# Nanobody design against a Gemmatimonadota YtkA-like protein

The target is a YtkA-like domain-containing protein from Gemmatimonadota, possibly just one domain of it. Its site is a face of beta strands with adjoining loops. All complexes here are computer models, and the binding outcomes are predicted from them, not measured.

Target sequence: MNPHGRMATLLLLSTLFAGGCRGEMETGDPGLILDLAISPTPPAVGQARLIISLEDSAGAPVDGAEILVEGNMSHAGMAPVVDTALAEGPGRYGIADFRFTMAGDWVLTLRATLPDGRWVQAGKATNVVGDMGGGR

Starting nanobody, numbered sequentially: QVQLQESGGGLVQPGGSLRLSCAASGSTDNFLIVGWYRQTPGNQRELVATITINGRTSYADSLKGRFTISRENAENTVYLQMNSLKPEDTAIYYCKYRLRDPFGNIVDYWGQGTQVTVSS

In silico complex, binder last:
Amino acid sequence: MNPHGRMATLLLLSTLFAGGCRGEMETGDPGLILDLAISPTPPAVGQARLIISLEDSAGAPVDGAEILVEGNMSHAGMAPVVDTALAEGPGRYGIADFRFTMAGDWVLTLRATLPDGRWVQAGKATNVVGDMGGGR
Amino acid sequence: QVQLQESGGGLVQPGGSLRLSCAASGSTDNFLIVGWYRQTPGNQRELVATITINGRTSYADSLKGRFTISRENAENTVYLQMNSLKPEDTAIYYCKYRLRDPFGNIVDYWGQGTQVTVSS
């Protein structure tokens, strides 16, 4: 009995999706990787915490960035919500009190700019629920 | 187009105060954020303070509450109040507007800078 499970045709399929980012909202330096987490999940109208990481392509933290966050809804007539993130550790940045002004579908546009002029921008979609008050 | 004029720099003794002004000409109705930056010879430009269209302010940690950014809507002017100045604050100070142009692009406009010198 000879196990030929070394036929690794499966590996070629997995790498196809990792490299195919055509049409992504991300622009700028492809060696910079932004990530966003929002707390609570899902966020509600009112205050939320944004947790942002910036890394290079090797996974090393990238410090010293200016990070602008612009929140927009798909509905016409809303002014953008604009804030900046503060450094919170190696490659970590945060906004403790980002304010979602309406329930619905939002896009957060993150723009990180380094002192050396490198930059990356990414769009991150989130749904914002109505006020979750009331103690359940 | 937007043009920015900084003013209010100059020579001051340690412990003194200065108020920088950044007056904008042209339409800034679609601004997102305004910032003050500073640069010393041989170093990268560093962020000092920002104010957003929503009035949110942010400051570099190294300032320890000595600087205050503010905006006067009627005058289309952003200020940097600098108190308790130290020799380390000696730099060229620049303002920057980031706004959305009529074509929907995000664009930065920089002023030409104003010199601040803190020496005894």

The site mixes acidic residues (E66, E70, D83, D97) with hydrophobic L68 and V82 and basic R111. Mutations are always in the binder. Each mutant is built on and compared with the template, the best design so far.

## I33Y/S58V/R100Y

I33 in CDR1 rests on target L68, S58 in CDR2 grazes target T84 and L86, and R100 in CDR3 forms a salt bridge with target E70. Predicted binding is much weaker. No reliable pose emerges, perhaps because tyrosine crowds L68 or the bridge is lost.

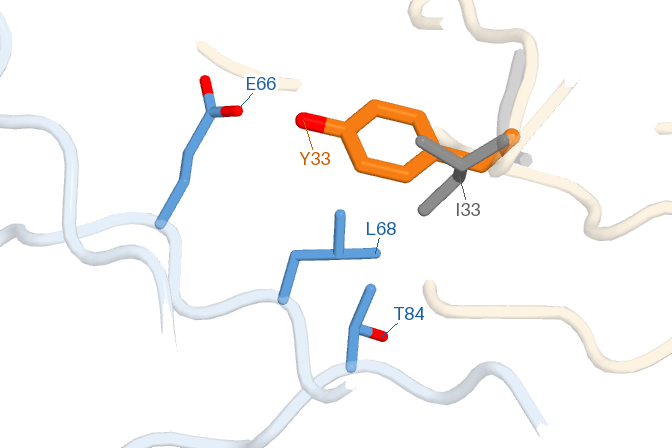
I33Y on the template's pose near target E66, L68 and T84, with the old side chain gray, the new one orange and target residues blue. Dashes in these pictures mark polar contacts in a single prediction; the text counts only contacts that most of the models share.

## L32I/I53L/R56Y

L32 in CDR1 contacts target E70 and V82, and I53 in CDR2 also touches V82. R56 pairs with target D83 and D97. The mutant is a far poorer predicted binder and lacks a dependable pose. Removing a positive charge beside two aspartates is a plausible cause.

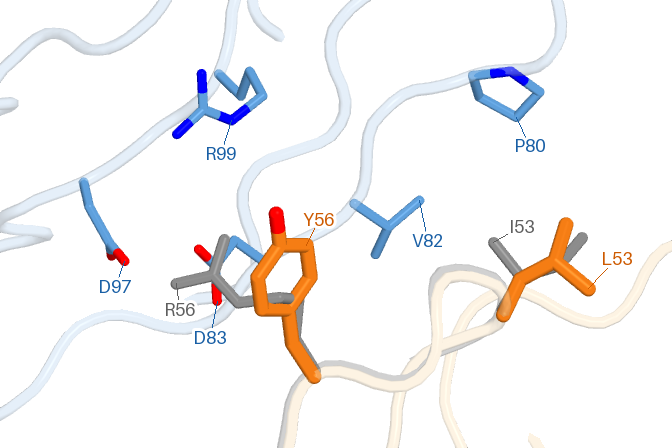
R56Y and I53L on the template's pose near target V82, D83 and D97.

## N54Q/S58G/R100F

N54 in CDR2 hydrogen-bonds to the target backbone at P80 and V82, S58 makes little contact, and R100 bridges to target E70. The combination is predicted to be highly damaging. Its placement is uncertain; glutamine may be too long for the backbone bonds, and phenylalanine cannot form the bridge.

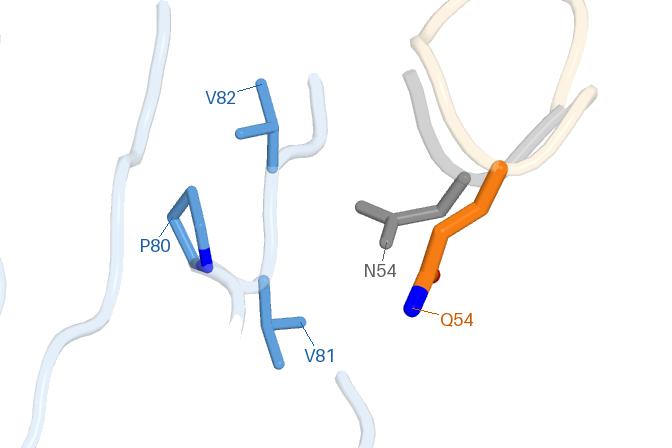
N54Q on the template's pose near target P80, V81 and V82.

## R56K/F103S

R56 bridges to target D83 and D97, while F103 in CDR3 has no lasting contact. The predicted effect is positive, and this becomes the template.

K56 keeps the D83 bridge and a hydrogen bond to the D97 backbone, but drops the D97 bridge. S103 remains free. Binder I33 gains target T84, and binder R98 no longer sits close to the like-charged target R111. Lysine seems to supply enough charge, though neither mutation can be credited alone.

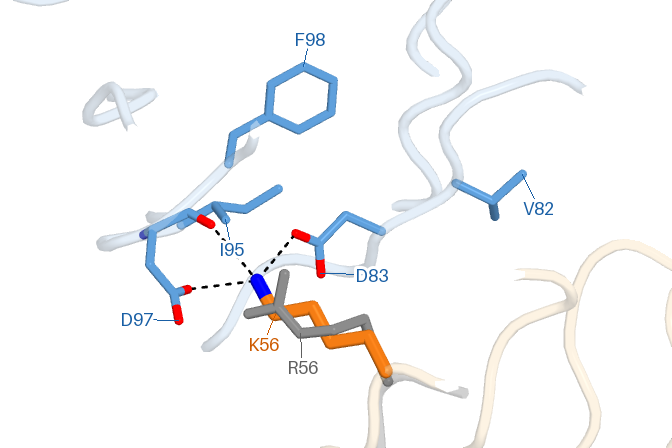
R56K near target V82, D83 and D97.

## I53Y/N54T/R100H

I53 lies against target V82, N54 bonds to the nearby target backbone, and R100 pairs with target E70. These mutations are computed to be strongly unfavorable. No convincing pose is found. Threonine may fall short of the backbone, and mostly neutral histidine is a poor substitute for arginine.

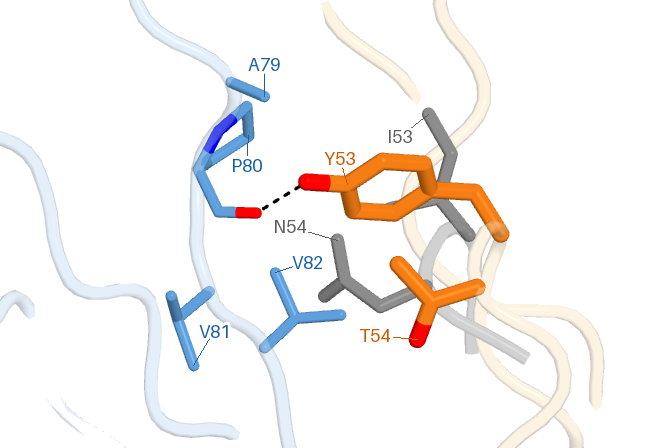
I53Y and N54T near target P80, V81 and V82.

## T52I/R100H

T52 in CDR2 touches target V82, and R100 holds the bridge to target E70. Predicted binding is far weaker, without a settled pose. Four mutants lacking R100 now share this result, suggesting its charge matters, although each carries other changes.

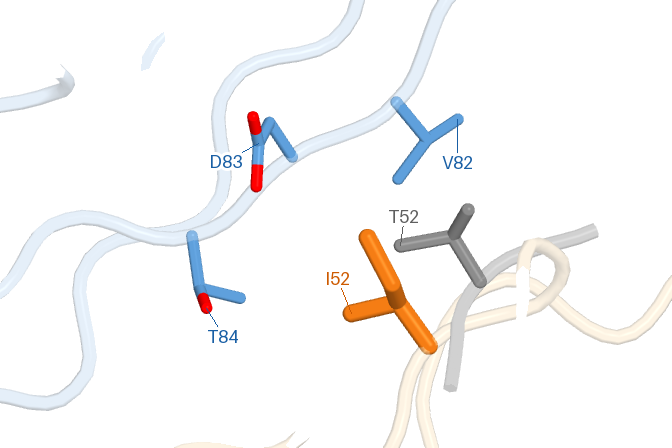
T52I near target V82, D83 and T84.

## I33L/T57K

I33 contacts target L68 and T84, whereas T57 in CDR2 has no stable partner. This mutant is a better predicted binder and replaces the template.

L33 keeps only L68, and K57 makes no steady contact. Binder T50 gains a hydrogen bond to target T84 and binder T52 meets target D83, while K56 loses its backbone bond to target D97. Leucine may let CDR2 settle differently, or the extra lysine may suit the acidic surface from a distance.

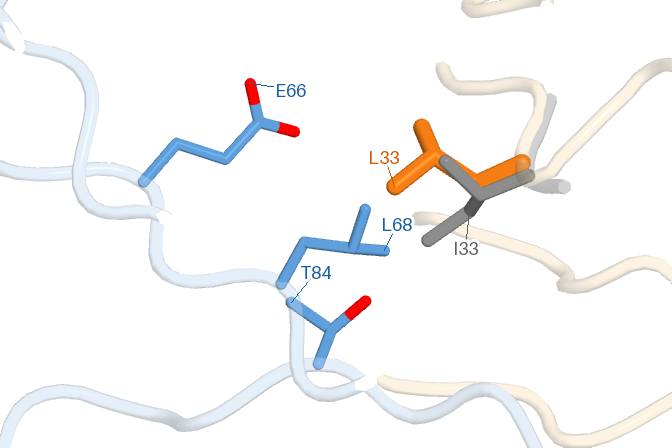
I33L near target E66, L68 and T84.

## L32Y/K96T/R98K

L32 sits on target L68. In CDR3, K96 and R98 both bridge to target E66, and R98 also hydrogen-bonds to target T113. The predicted effect is strongly negative.

Y32 adds target V82 and a hydrogen bond to E70, and K98 keeps its bridge. However, T96 loses contact, and binder I106 leaves target R111. Losing the K96 bridge may outweigh the tyrosine's additions.

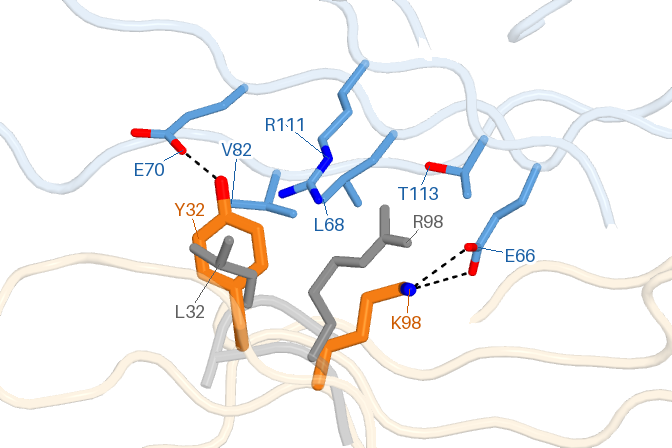
L32Y and R98K near target E66, L68, E70, V82 and T113.

## T52L/P102D

T52 hydrogen-bonds to the backbone of target V82 and touches V82 and D83; P102 in CDR3 has no regular contact. The pair is predicted to be very damaging, and the complex cannot be modeled reliably. Leucine lacks threonine's hydroxyl, and losing proline may loosen CDR3.

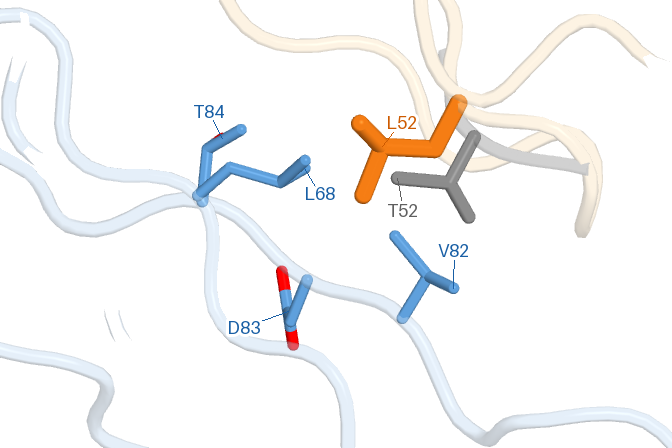
T52L near target V82, D83 and T84.

## T28I/T52L

T28 in CDR1 has no persistent contact, while T52 lies against target V82 and D83. This is a much poorer predicted binder, also with no trustworthy pose. T52L is common to this mutant and the previous one, suggesting that leucine fits badly beside the target strand.

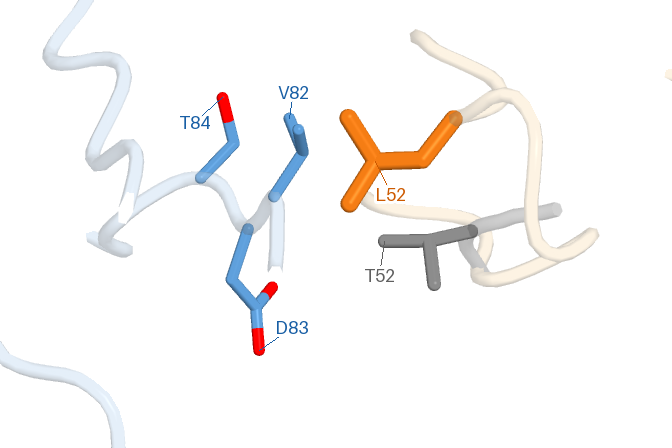
T52L near target V82, D83 and T84.

## T28I/I53V/R98S

T28 is free, I53 touches target V82, and R98 engages target E66 and T113. Predicted binding is stronger, so all three mutations enter the template.

I28 stays free, V53 retains V82, and S98 hydrogen-bonds to target R111. Binder L32 and L33 regain target E70 and T84, respectively. Some CDR2 contacts disappear, and binder K96 now lies near the like-charged R111. A small neutral residue may suit R111 better than another arginine, but it is not tested alone.

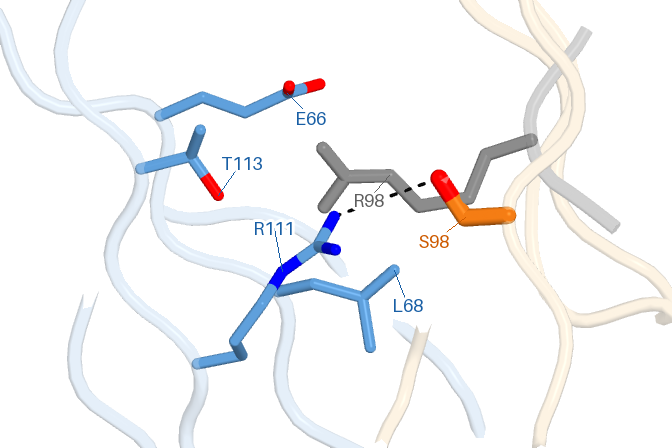
R98S near target E66, R111 and T113.

## L32Y/K96H

L32 spans target L68, E70 and V82, and K96 bridges to target E66. The change is computed to be very unfavorable. No credible pose results. With R98 already gone, histidine leaves E66 without a firmly charged partner, though the bulky tyrosine could also contribute.

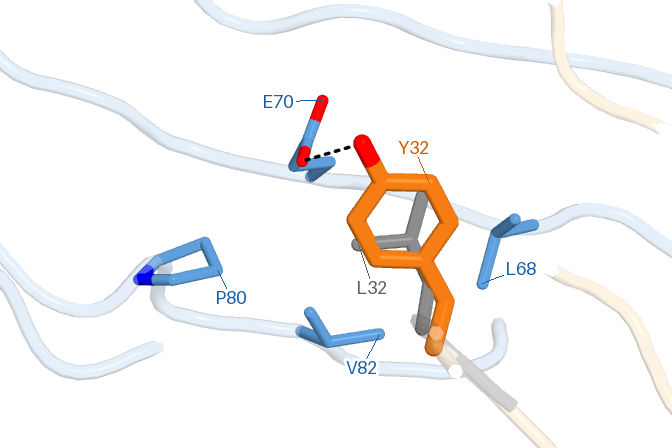
L32Y near target L68, E70 and V82.

## L32P/S98E

L32 covers target L68, E70 and V82, while S98 bonds to target R111. The predicted effect is sharply negative, and the pose is unresolved. Proline may distort CDR1, and glutamate, although complementary to R111, may be repelled by target E66.

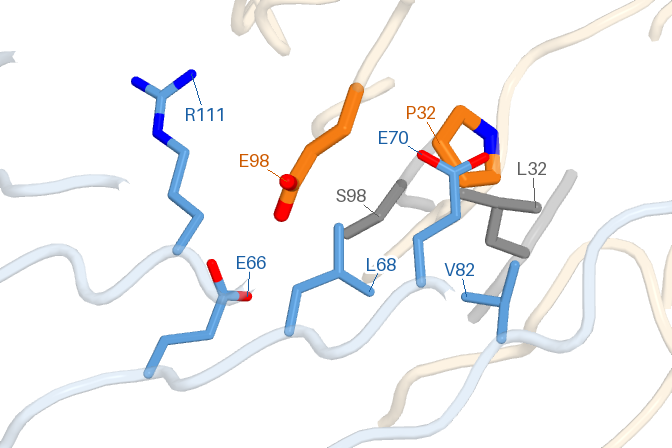
L32P and S98E near target E66, L68, V82 and R111.

## L32R/K96H

L32 rests on target L68, E70 and V82, and K96 pairs with target E66. Predicted binding is much weaker.

R32 forms a bridge to E70 and reaches target P80 but gives up L68, while H96 only brushes E66. Binder S98 and G104 lose their bonds to target R111 and Q121. The new bridge apparently cannot make up for these losses.

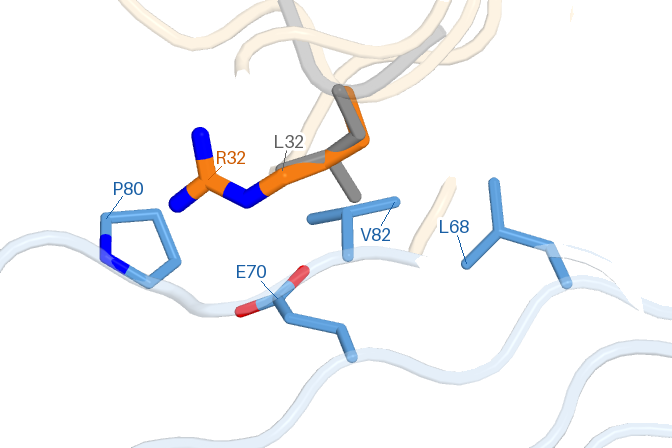
L32R near target L68, E70, P80 and V82.

## K56L/S98F/D108N

K56 bridges to target D83; S98 hydrogen-bonds to target R111, and D108 in CDR3 bridges to it. The set is predicted to be severely damaging. It yields no reliable pose, plausibly because two salt bridges and a hydrogen bond go at once.

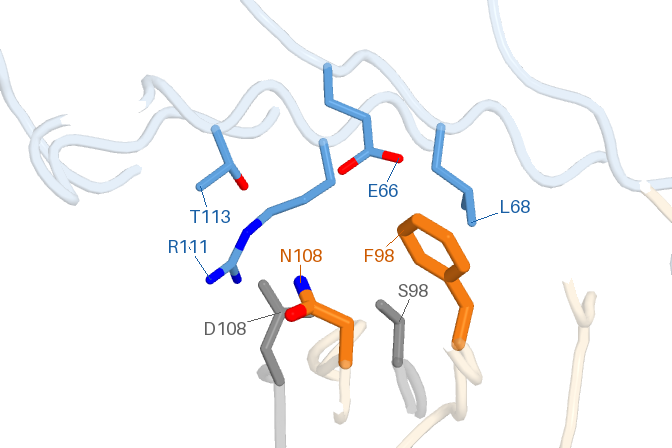
S98F and D108N near target E66, R111 and T113.

## K56R/N105H/I106P

K56 pairs with target D83. In CDR3, N105 hydrogen-bonds to target T27, and I106 packs against target R111 while its backbone bonds to R111 and Q121. The mutant is a far poorer predicted binder.

R56 recovers target D97, but H105 and P106 shift to target W119. Binder S98 and R100 lose hydrogen bonds, and L32 leaves target V82. Proline has no backbone NH, which probably helps break the CDR3 bonding pattern.

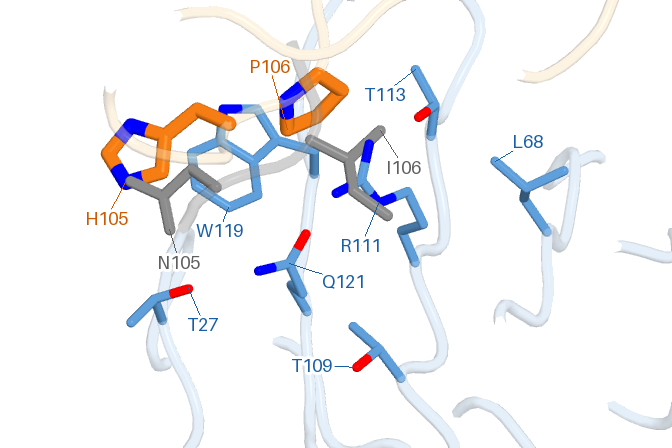
I106P and N105H near target T27, R111, W119 and Q121.

## T52I/N105L/V107D

T52 touches target V82, N105 bonds to target T27, and V107 in CDR3 skims target R111. The mutations are computed to be unfavorable.

I52 keeps V82, L105 loses the hydrogen bond, and D107 finds no steady partner. Binder I106 gains target L68, but L33 loses target T84 and N54 loses both backbone bonds. The larger isoleucine may push CDR2 out of position.

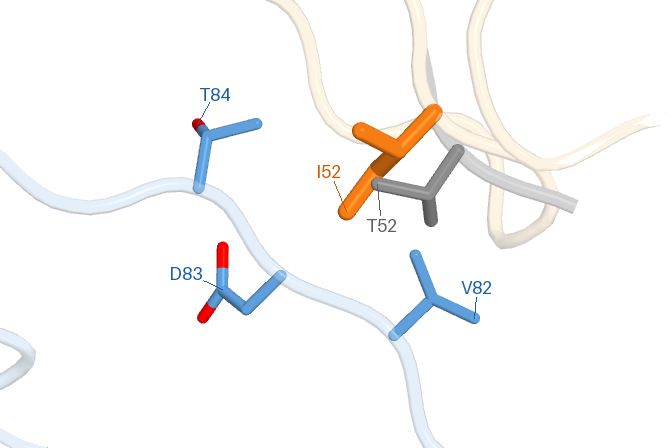
T52I near target V82, D83 and T84.

## L33F/T52A/G104L

L33 lies on target L68 and T84, T52 touches target V82, and the G104 backbone in CDR3 bonds to target Q121. Predicted binding is far weaker, with no well-defined pose. Phenylalanine may be too bulky, alanine too small, or leucine unable to adopt glycine's backbone shape.

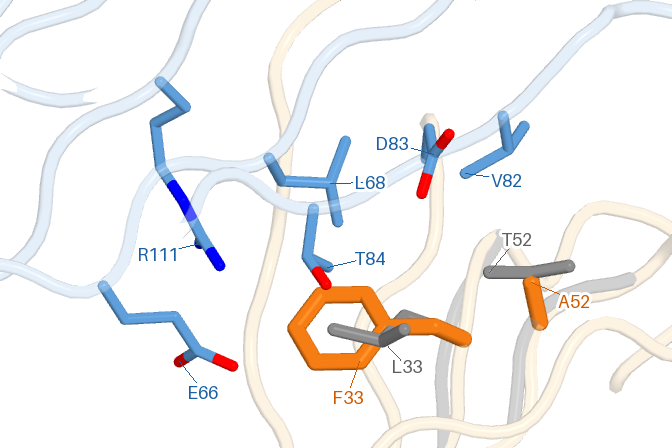
L33F and T52A on the template's pose near target L68, V82 and T84.

## Final design

The best design carries T28I/I33L/I53V/R56K/T57K/R98S/F103S. It is a much better predicted binder than the start, and its interface is modeled with confidence.

Final sequence: QVQLQESGGGLVQPGGSLRLSCAASGSIDNFLLVGWYRQTPGNQRELVATITVNGKKSYADSLKGRFTISRENAENTVYLQMNSLKPEDTAIYYCKYSLRDPSGNIVDYWGQGTQVTVSS

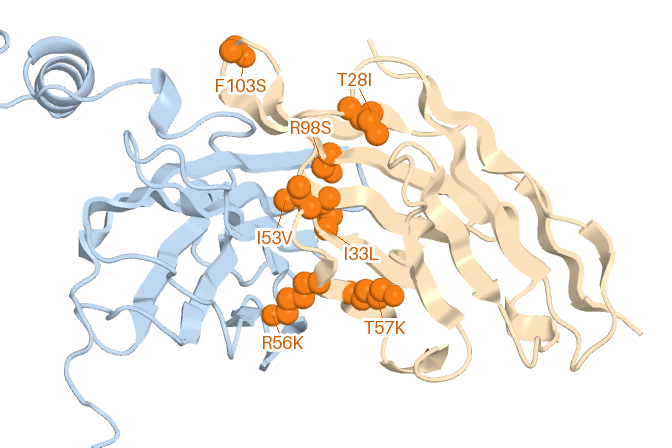
The final complex, with the target pale blue, the binder pale orange and side chains that differ from the start as orange spheres.

## What the target wants

The predictions favor medium-sized aliphatic residues over target L68 and V82: binder L32, L33 and V53. Beside them, small polar T52 fits against V82, and N54 bonds to the target backbone.

They also favor positive partners for the acids: binder K56 for target D83, K96 for E66 and R100 for E70, with framework Y37 also hydrogen-bonding to E66. Target R111 is met by neutral S98 and acidic D108, while binder G104, N105 and I106 hydrogen-bond to target Q121, T27 and R111.

Since mutations always come in groups, single-position preferences remain inferences. The models argue against removing the positive charges at 56, 96 or 100, replacing T52 or N54, placing aromatics at 32 or 33, and introducing proline at 32 or 106.